The target is small ribosomal subunit protein bS6 from Chloroflexota.

Target sequence: MNGANERQYELVYILRPQLDEAGINSFDARLCEAITAQGGHDIATELWGKRTLAYPINRQYEGYYILHRFQMPPTGTEEVERLLRYSEDVMRFLLMRRDE

Starting binder: SEKMRRIKKELAKRLIKRLIEKGAREAKDKKEYYLIFHEASVEVLKDFFKDATKSGLEITEEDDKNIYIFLLEFGRIIYKYLQ

Structure prediction before any mutation:
């Protein structure tokens, strides 16, 4: 556990395949704004691209995978997860703390 | 690969156990199930990566990505299994 009030997080999520590049970029910007609003910073993004799913999610056979790595106070995880949980564009997500 | 097969099998076993412990079988709907699934996945991954470090199992960057992909996709299969 580091001595700062911040933790290192990894966030992987899957967006519905009907989004175009503009839609993906728009959601990504909104998510990064939410992370920043919760005190998050140093956001690194990996676009894993559109991938065929091993099984359908919400009757979709593809999805866009995105990874974010960032530092944030742990008090912000609830709000970030709420945004992901209630977005119609997000099929699945996993937010994990990695600073150990 | 054989390594990744073993990792997925181990993660599935741990995840099923943790989901049952957290009451996933009693979830009222998909929303409640995926809240439980999220929490269980985080705990299982944390424990798994600790064990891998202690046992000297090298988790490459590609392995790590495949693990996240597996878990994100696996939840629907387990939901059907648990009802």
């Amino acid at each position: 556990m580091n001595g700062a009030n911040e933790r290192q997080y990894e966030l992987v999520y899957i967006l519905r395949p009907q989004l175009d590049e503009a839609g993906i970029n728009s959601f990504d910007a909104r998510l990064c704004e939410a992370i920043t609003a919760q005190g998050g910073h140093d956001i690194a993004t990996e676009l894993w691209g559109k991938r065929t799913l091993a099984y359908p999610i919400n009757r979709q056979y593809e999805g866009y995978y995105i990874l974010h790595r960032f530092q944030m106070p742990p008090t912000g995880t609830e709000e970030v997860e709420r945004l992901l949980r209630y977005s119609e564009d997000v099929m699945r997500f996993l937010l994990m703390r990695r600073d150990e | 690969s054989e390594k990744m097969r073993r990792i997925k099998k181990e993660l599935a076993k741990r995840l099923i156990k943790r989901l049952i412990e957290k009451g996933a079988r009693e979830a009222k709907d998909k929303k409640e199930y995926y809240l439980i699934f999220h929490e269980a996945s985080v705990e299982v991954l944390k424990d798994f990566f600790k064990d891998a470090t202690k046992s000297g199992l090298e988790i490459t960057e590609e392995d790590d990505k495949n693990i996240y992909i597996f878990l994100l996709e696996f939840g629907r299969i387990i939901y059907k299994y648990l009802q």

All structures and outcomes described here are computed predictions, and none has been verified by measurement.

## Mutant 1: H38F

Binder H38, in helix 2, rests against target F93 and L94. For binding, H38F is predicted to be strongly detrimental. The mutant has no reliable placement on the target, which suggests that a larger, nonpolar ring cannot stand in for histidine. The starting binder remains the working design.

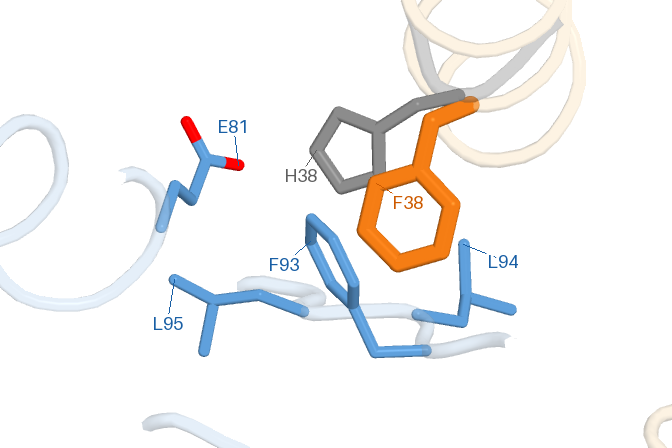
H38F overlaid on the earlier pose near target F93 and L94, with the old side chain gray, the new one orange and target residues blue. Dashes in these pictures mark polar contacts in a single prediction; the text counts only contacts that most of the models share.

## Mutant 2: K50R, F74I, G75L

Binder K50 (helix 2) grazes target E100; in helix 3, F74 grazes target Y55 and G75 has no lasting contact. Predicted binding trails that of the working design. The bound arrangement is uncertain, and no single substitution can be blamed.

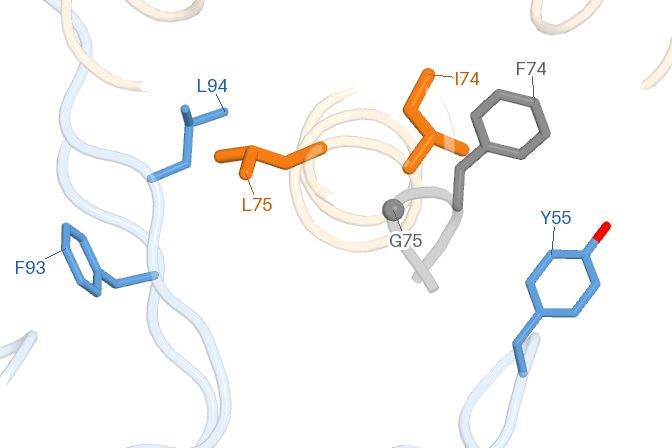
F74I and G75L with target Y55, F93 and L94.

## Mutant 3: K31L, L71F, E73K

Binder K31 (helix 2) brushes target Y86, and L71 (helix 3) brushes target L94. Binder E73 lies against target L53 and A54, hydrogen bonding to the A54 backbone and target Y65. The modelled grip loosens sharply. No dependable complex emerges. Lysine cannot accept hydrogen bonds as glutamate does, a plausible cause, though E73K is not tested alone.

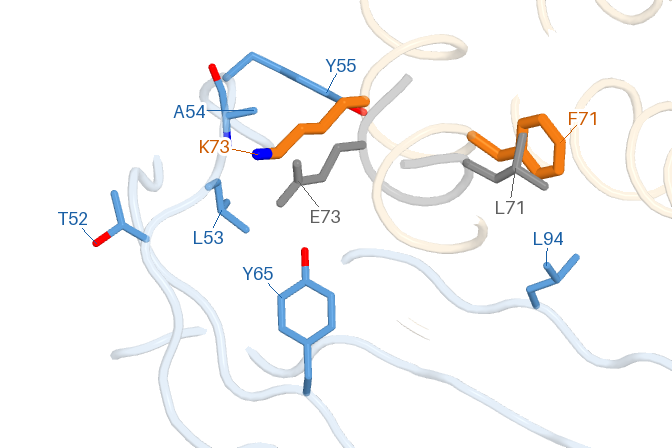
E73K and L71F overlaid on the earlier pose near target L53, A54, Y65 and L94.

## Mutant 4: K31L, H38M, K46T

Along helix 2, K31 skims target Y86, H38 meets target F93 and L94, and K46 sits near the like-charged target R97. The substitutions are predicted to leave the binder much less able to bind. Its placement is unresolved. Any relief of repulsion may be outweighed by losing histidine, but the effects cannot be separated.

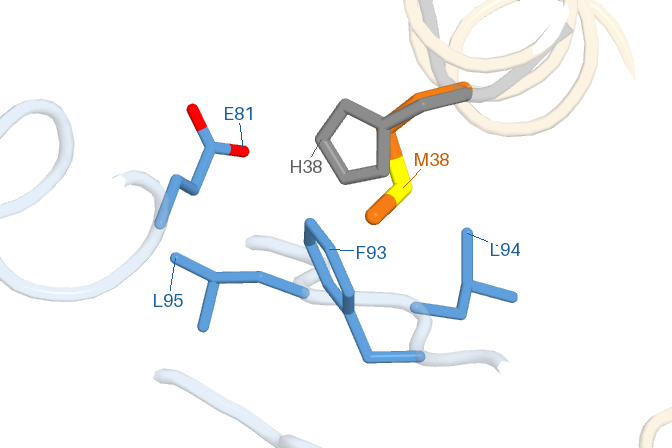
H38M overlaid on the earlier pose near target F93 and L94.

## Mutant 5: H38G

H38G removes the side chain lying against target F93 and L94. As far as binding goes, it is computed to be highly detrimental. No trustworthy pose results. Glycine probably leaves a gap and may also destabilize helix 2.

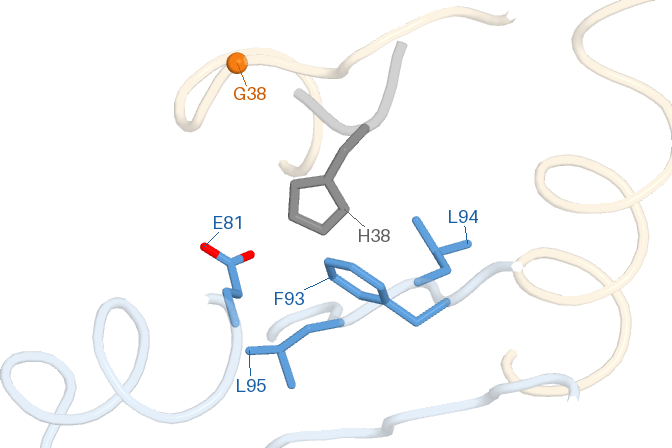
H38G overlaid on the earlier pose near target F93, L94 and L95.

## Mutant 6: R76D

Binder R76, in helix 3, leans on target loop residue Y55. Predicted binding by the R76D mutant far surpasses that of the working design. D76 forms a salt bridge with target R92, and binder H38 gains a hydrogen bond to the target L95 backbone. A negative charge likely suits the neighborhood of R92 better than another positive one. R76D is carried forward.

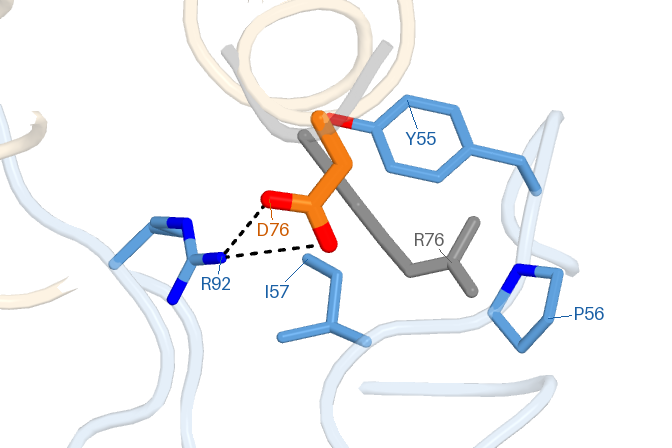
R76D with target Y55 and R92.

## Mutant 7: Y34Q, F49K, L72Y

In helix 2, Y34 contacts and hydrogen bonds to target R92, while F49 meets target R98. In helix 3, L72 nestles among target V12, I14, R92 and F93. The predicted grip loosens greatly. The mutant cannot be placed with confidence. Tyrosine may be too bulky and polar for that largely hydrophobic patch, and lysine may repel R98, but neither effect is isolated.

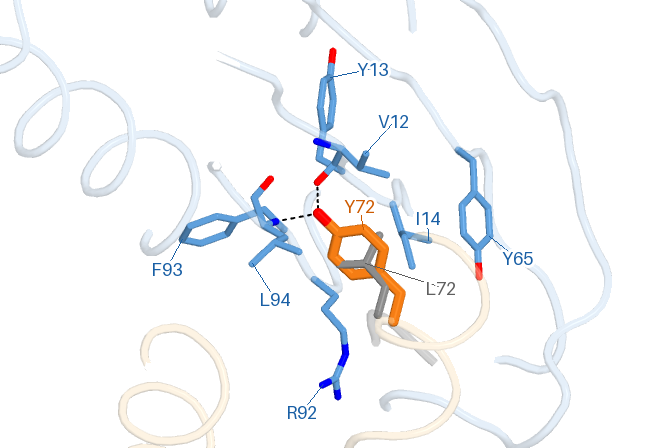
L72Y with target V12, I14, R92 and F93.

## Mutant 8: L72F, G75P, D76E

In helix 3, L72 covers the patch around target V12 and I14, G75 has no steady partner, and D76 pairs with target R92. This mutant is expected to be far less able to bind.

F72 additionally reaches target Y65 and L94, P75 grazes R92, and E76 lies on target Y55 without the salt bridge. Hydrogen bonds from binder H38 to target L95 and binder Y68 to target R98 also disappear. These losses, or helix strain from proline, could outweigh the added packing.

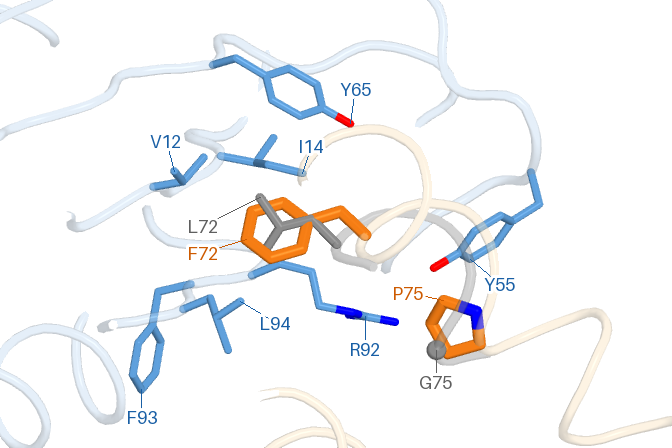
L72F and G75P with target V12, I14, Y65 and R92.

## Mutant 9: Y34D

Binder Y34 lies against target R92 and hydrogen bonds to it. For binding, Y34D is predicted to be about neutral. D34 makes a salt bridge to R92, which also gains contacts with binder F37 and the L72 backbone. Binder K30 now hydrogen bonds to target N58. These gains may simply offset the lost ring. The working design keeps Y34.

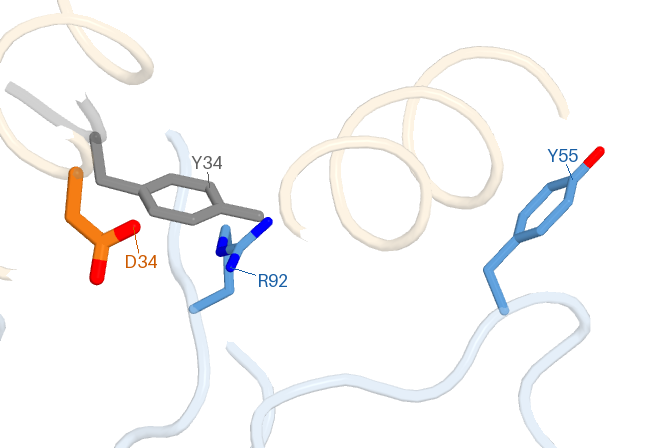
Y34D with target Y55 and R92.

## Mutant 10: K65V

Binder K65, in helix 3, lies along target strand residue W48. Computed binding by the K65V mutant falls far behind that of the working design. V65 still touches W48, but binder Y68 loses contact with it, and binder I69 loses target R51. A short, branched side chain may support the neighboring packing less well than flexible lysine.

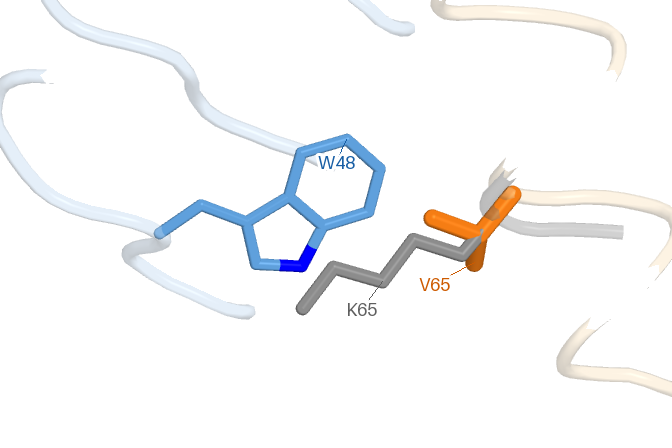
K65V with target W48.

## Mutant 11: H38V

Binder H38 now combines packing against target F93 and L94 with a hydrogen bond to the target L95 backbone. With H38V, the modelled grip weakens severely. Valine only skims F93 and L94, and its side chain cannot hydrogen bond. Given the phenylalanine and glycine results, the site appears to favor both histidine's shape and its polarity.

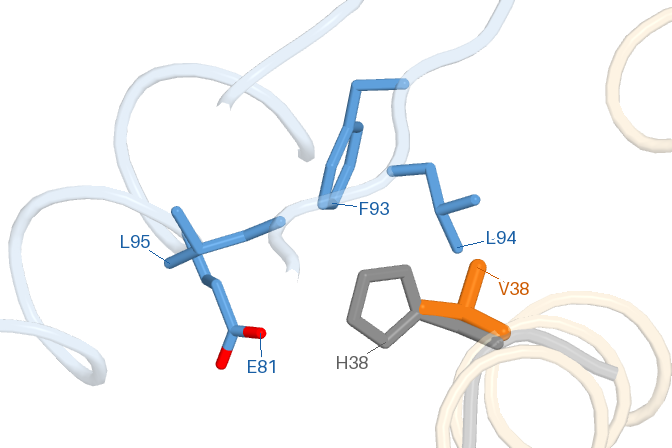
H38V with target F93, L94 and L95.

## Mutant 12: K65W

K65W replaces the lysine resting on target W48 with a large aromatic residue. It is predicted to leave the binder far less able to bind. No credible pose is available to explain why. As with valine, the loss of lysine's flexibility or charge may matter.

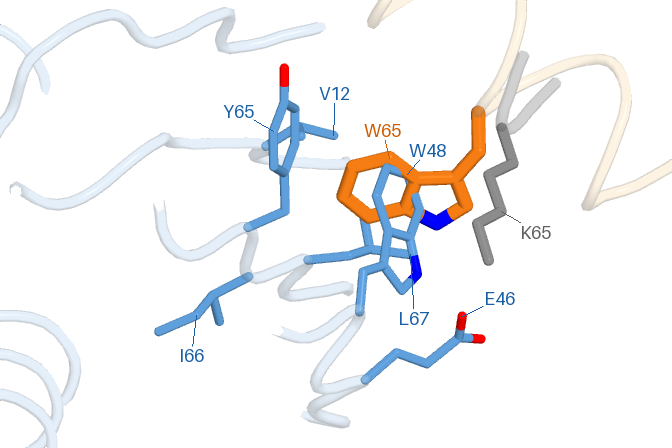
K65W overlaid on the earlier pose near target E46, W48 and Y65.

## Mutant 13: F74I

In the working design, helix 3 residue F74 sits against target Y55. As far as predicted binding goes, F74I is beneficial. I74 keeps the same partner, so the contacts do not explain the gain. The result hints that mutant 2 suffered from its other substitutions, although it also lacked D76. F74I joins R76D in the working design.

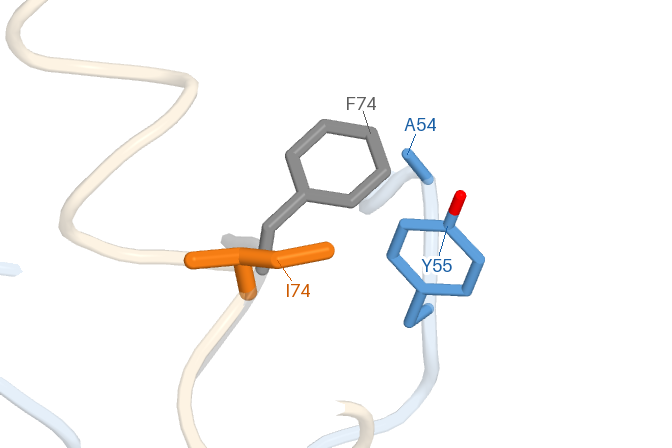
F74I with target A54 and Y55.

## Mutant 14: L71V

Binder L71 makes only glancing contact with target L94. Modelled binding by the L71V mutant trails that of the working design. V71 still brushes L94, but neighboring binder L72 loses target I14. The cost may therefore be indirect, through a shift in how helix 3 sits.

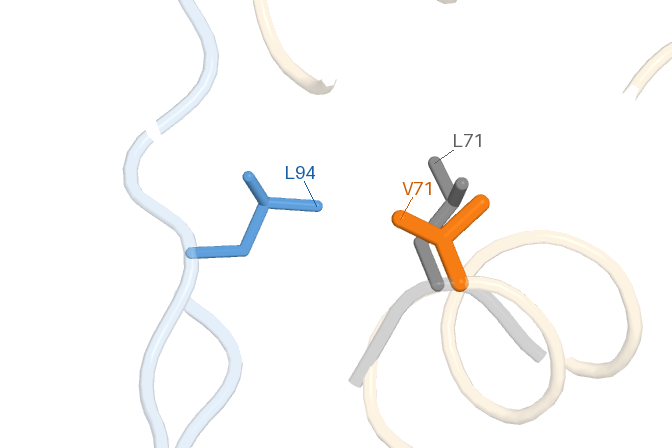
L71V with target L94.

## Mutant 15: I77A

Binder I77, in helix 3, presses against target Y55. With I77A, the predicted grip loosens. A77 still reaches Y55, so the partner is unchanged, though alanine presumably covers less of the ring in this setting.

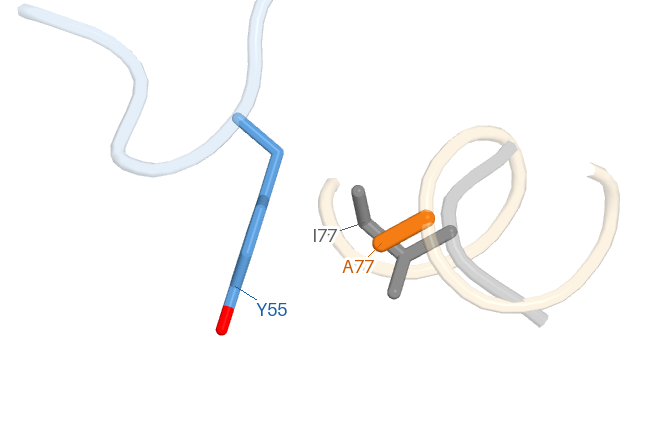
I77A with target Y55.

## Mutant 16: V42Y

Binder V42, in helix 2, touches target strand residue M96. V42Y is expected to leave the binder much less able to bind. Y42 also touches M96, and no lost contact accounts for the drop. Tyrosine may be too large for the space between helix and strand.

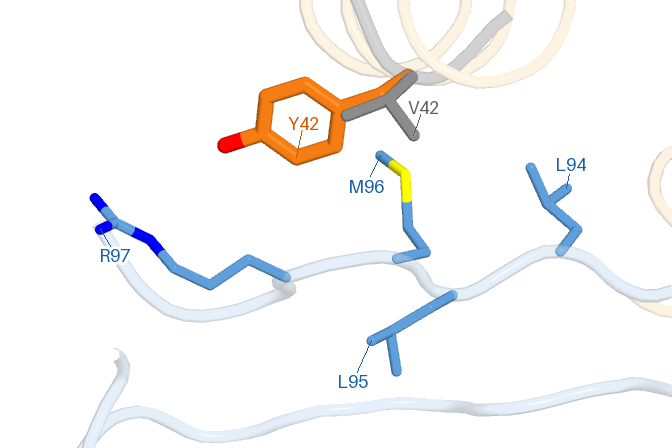
V42Y with target L94, M96 and R97.

## Mutant 17: Y34D, L71V, I77A

Binder Y34 hydrogen bonds to target R92, L71 grazes target L94, and I77 rests on target Y55. For binding, the combination is predicted to be beneficial.

D34 forms a salt bridge with R92, V71 settles against L94, and A77 retains Y55. Binder K30, L45 and F70 gain contacts with target N58, L94 and Y55, respectively. Meanwhile binder H38 loses its L94 contact and its hydrogen bond to target L95, and binder Y68 loses target W48.

Singly, these substitutions are neutral (Y34D, before F74I) or detrimental, so their effects do not appear additive. Three smaller side chains may let the helices settle differently. All three enter the working design.

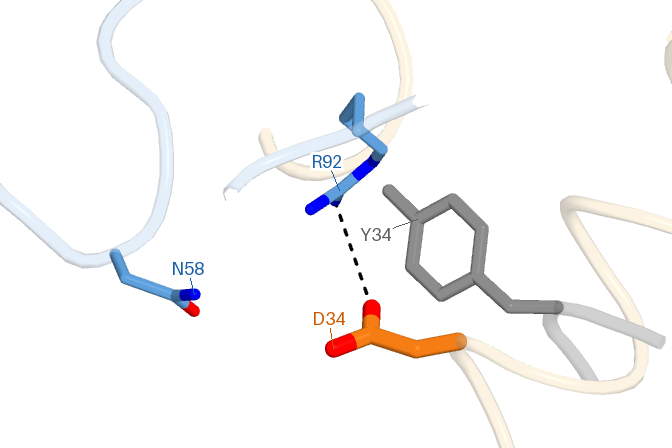
Y34D with target N58 and R92.

## Mutant 18: F70L

Binder F70, in helix 3, now lies against target Y55. Predicted binding by the F70L mutant resembles that of the working design. L70 only skims Y55, and binder L35 loses target R85, suggesting that neither contact is decisive here. F70 stays.

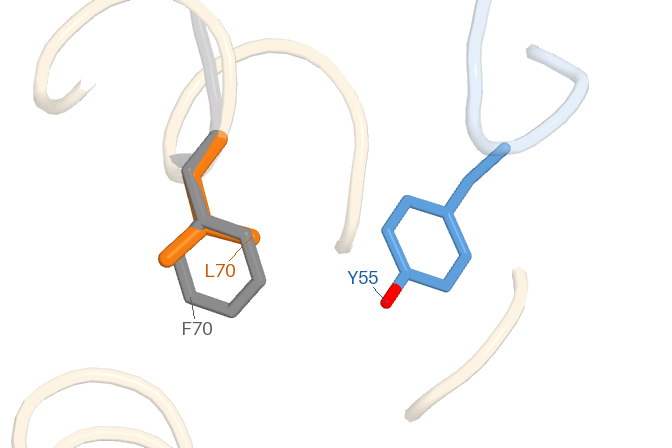
F70L with target Y55.

## Mutant 19: L19A, F37Y, T53K

Binder L19 (helix 1) and T53 (helix 2) have no persistent target contact, while F37 (helix 2) brushes target R92. The computed grip neither tightens nor loosens appreciably. K53 hydrogen bonds to the target E100 backbone, and the binder L72 backbone to R92; A19 and Y37 have no steady partners. The new bonds may gain little over bonds to water. None of these substitutions is kept.

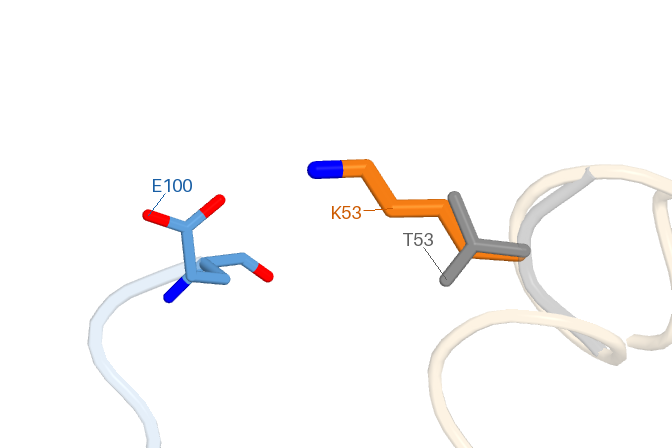
T53K with target E100.

## The resulting design

Mutant 17 is the best overall, with far better predicted binding than the start. It carries Y34D, L71V, F74I, R76D and I77A.

Final binder: SEKMRRIKKELAKRLIKRLIEKGAREAKDKKEYDLIFHEASVEVLKDFFKDATKSGLEITEEDDKNIYIFVLEIGDAIYKYLQ

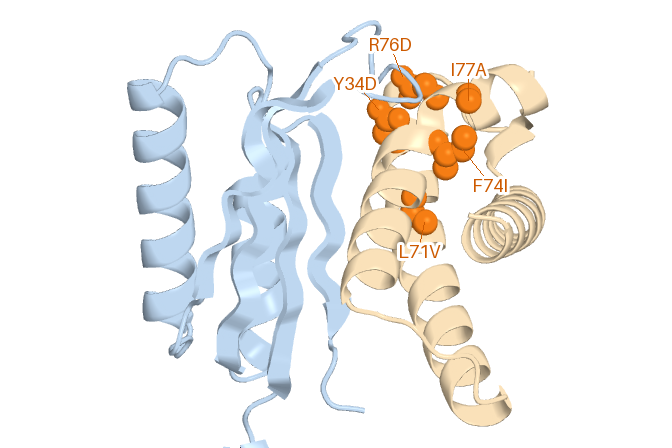
The final complex, with the target pale blue, the binder pale orange and side chains that differ from the start as orange spheres.

## What this target wants

The predictions favor negative charge beside target R92. Aspartate at binder position 76 gives the clearest gain, while aspartate at 34 is neutral alone and part of a beneficial combination.

Against the target's strands, they favor histidine at binder position 38 beside target F93, compact valine at 42 on target M96, and lysine at 65 along target W48. Binder L72 covers the hydrophobic patch around target V12 and I14. Polar contacts flank it: binder Y68 hydrogen bonds to target E10 and R98, binder D64 pairs with R98, and binder E73 bonds to target Y65 and the A54 backbone. These last four binder positions are not varied alone, so their importance is inferred.

At target Y55, the predictions prefer isoleucine to phenylalanine at binder position 74 and accept phenylalanine or leucine at 70. They argue against replacing binder H38 or K65 or placing a bulky ring at 42 and, less directly, against aromatics at 72, lysine at 73 and proline at 75. Smaller residues at 71 and 77 are favored only in the combination that includes both and D34.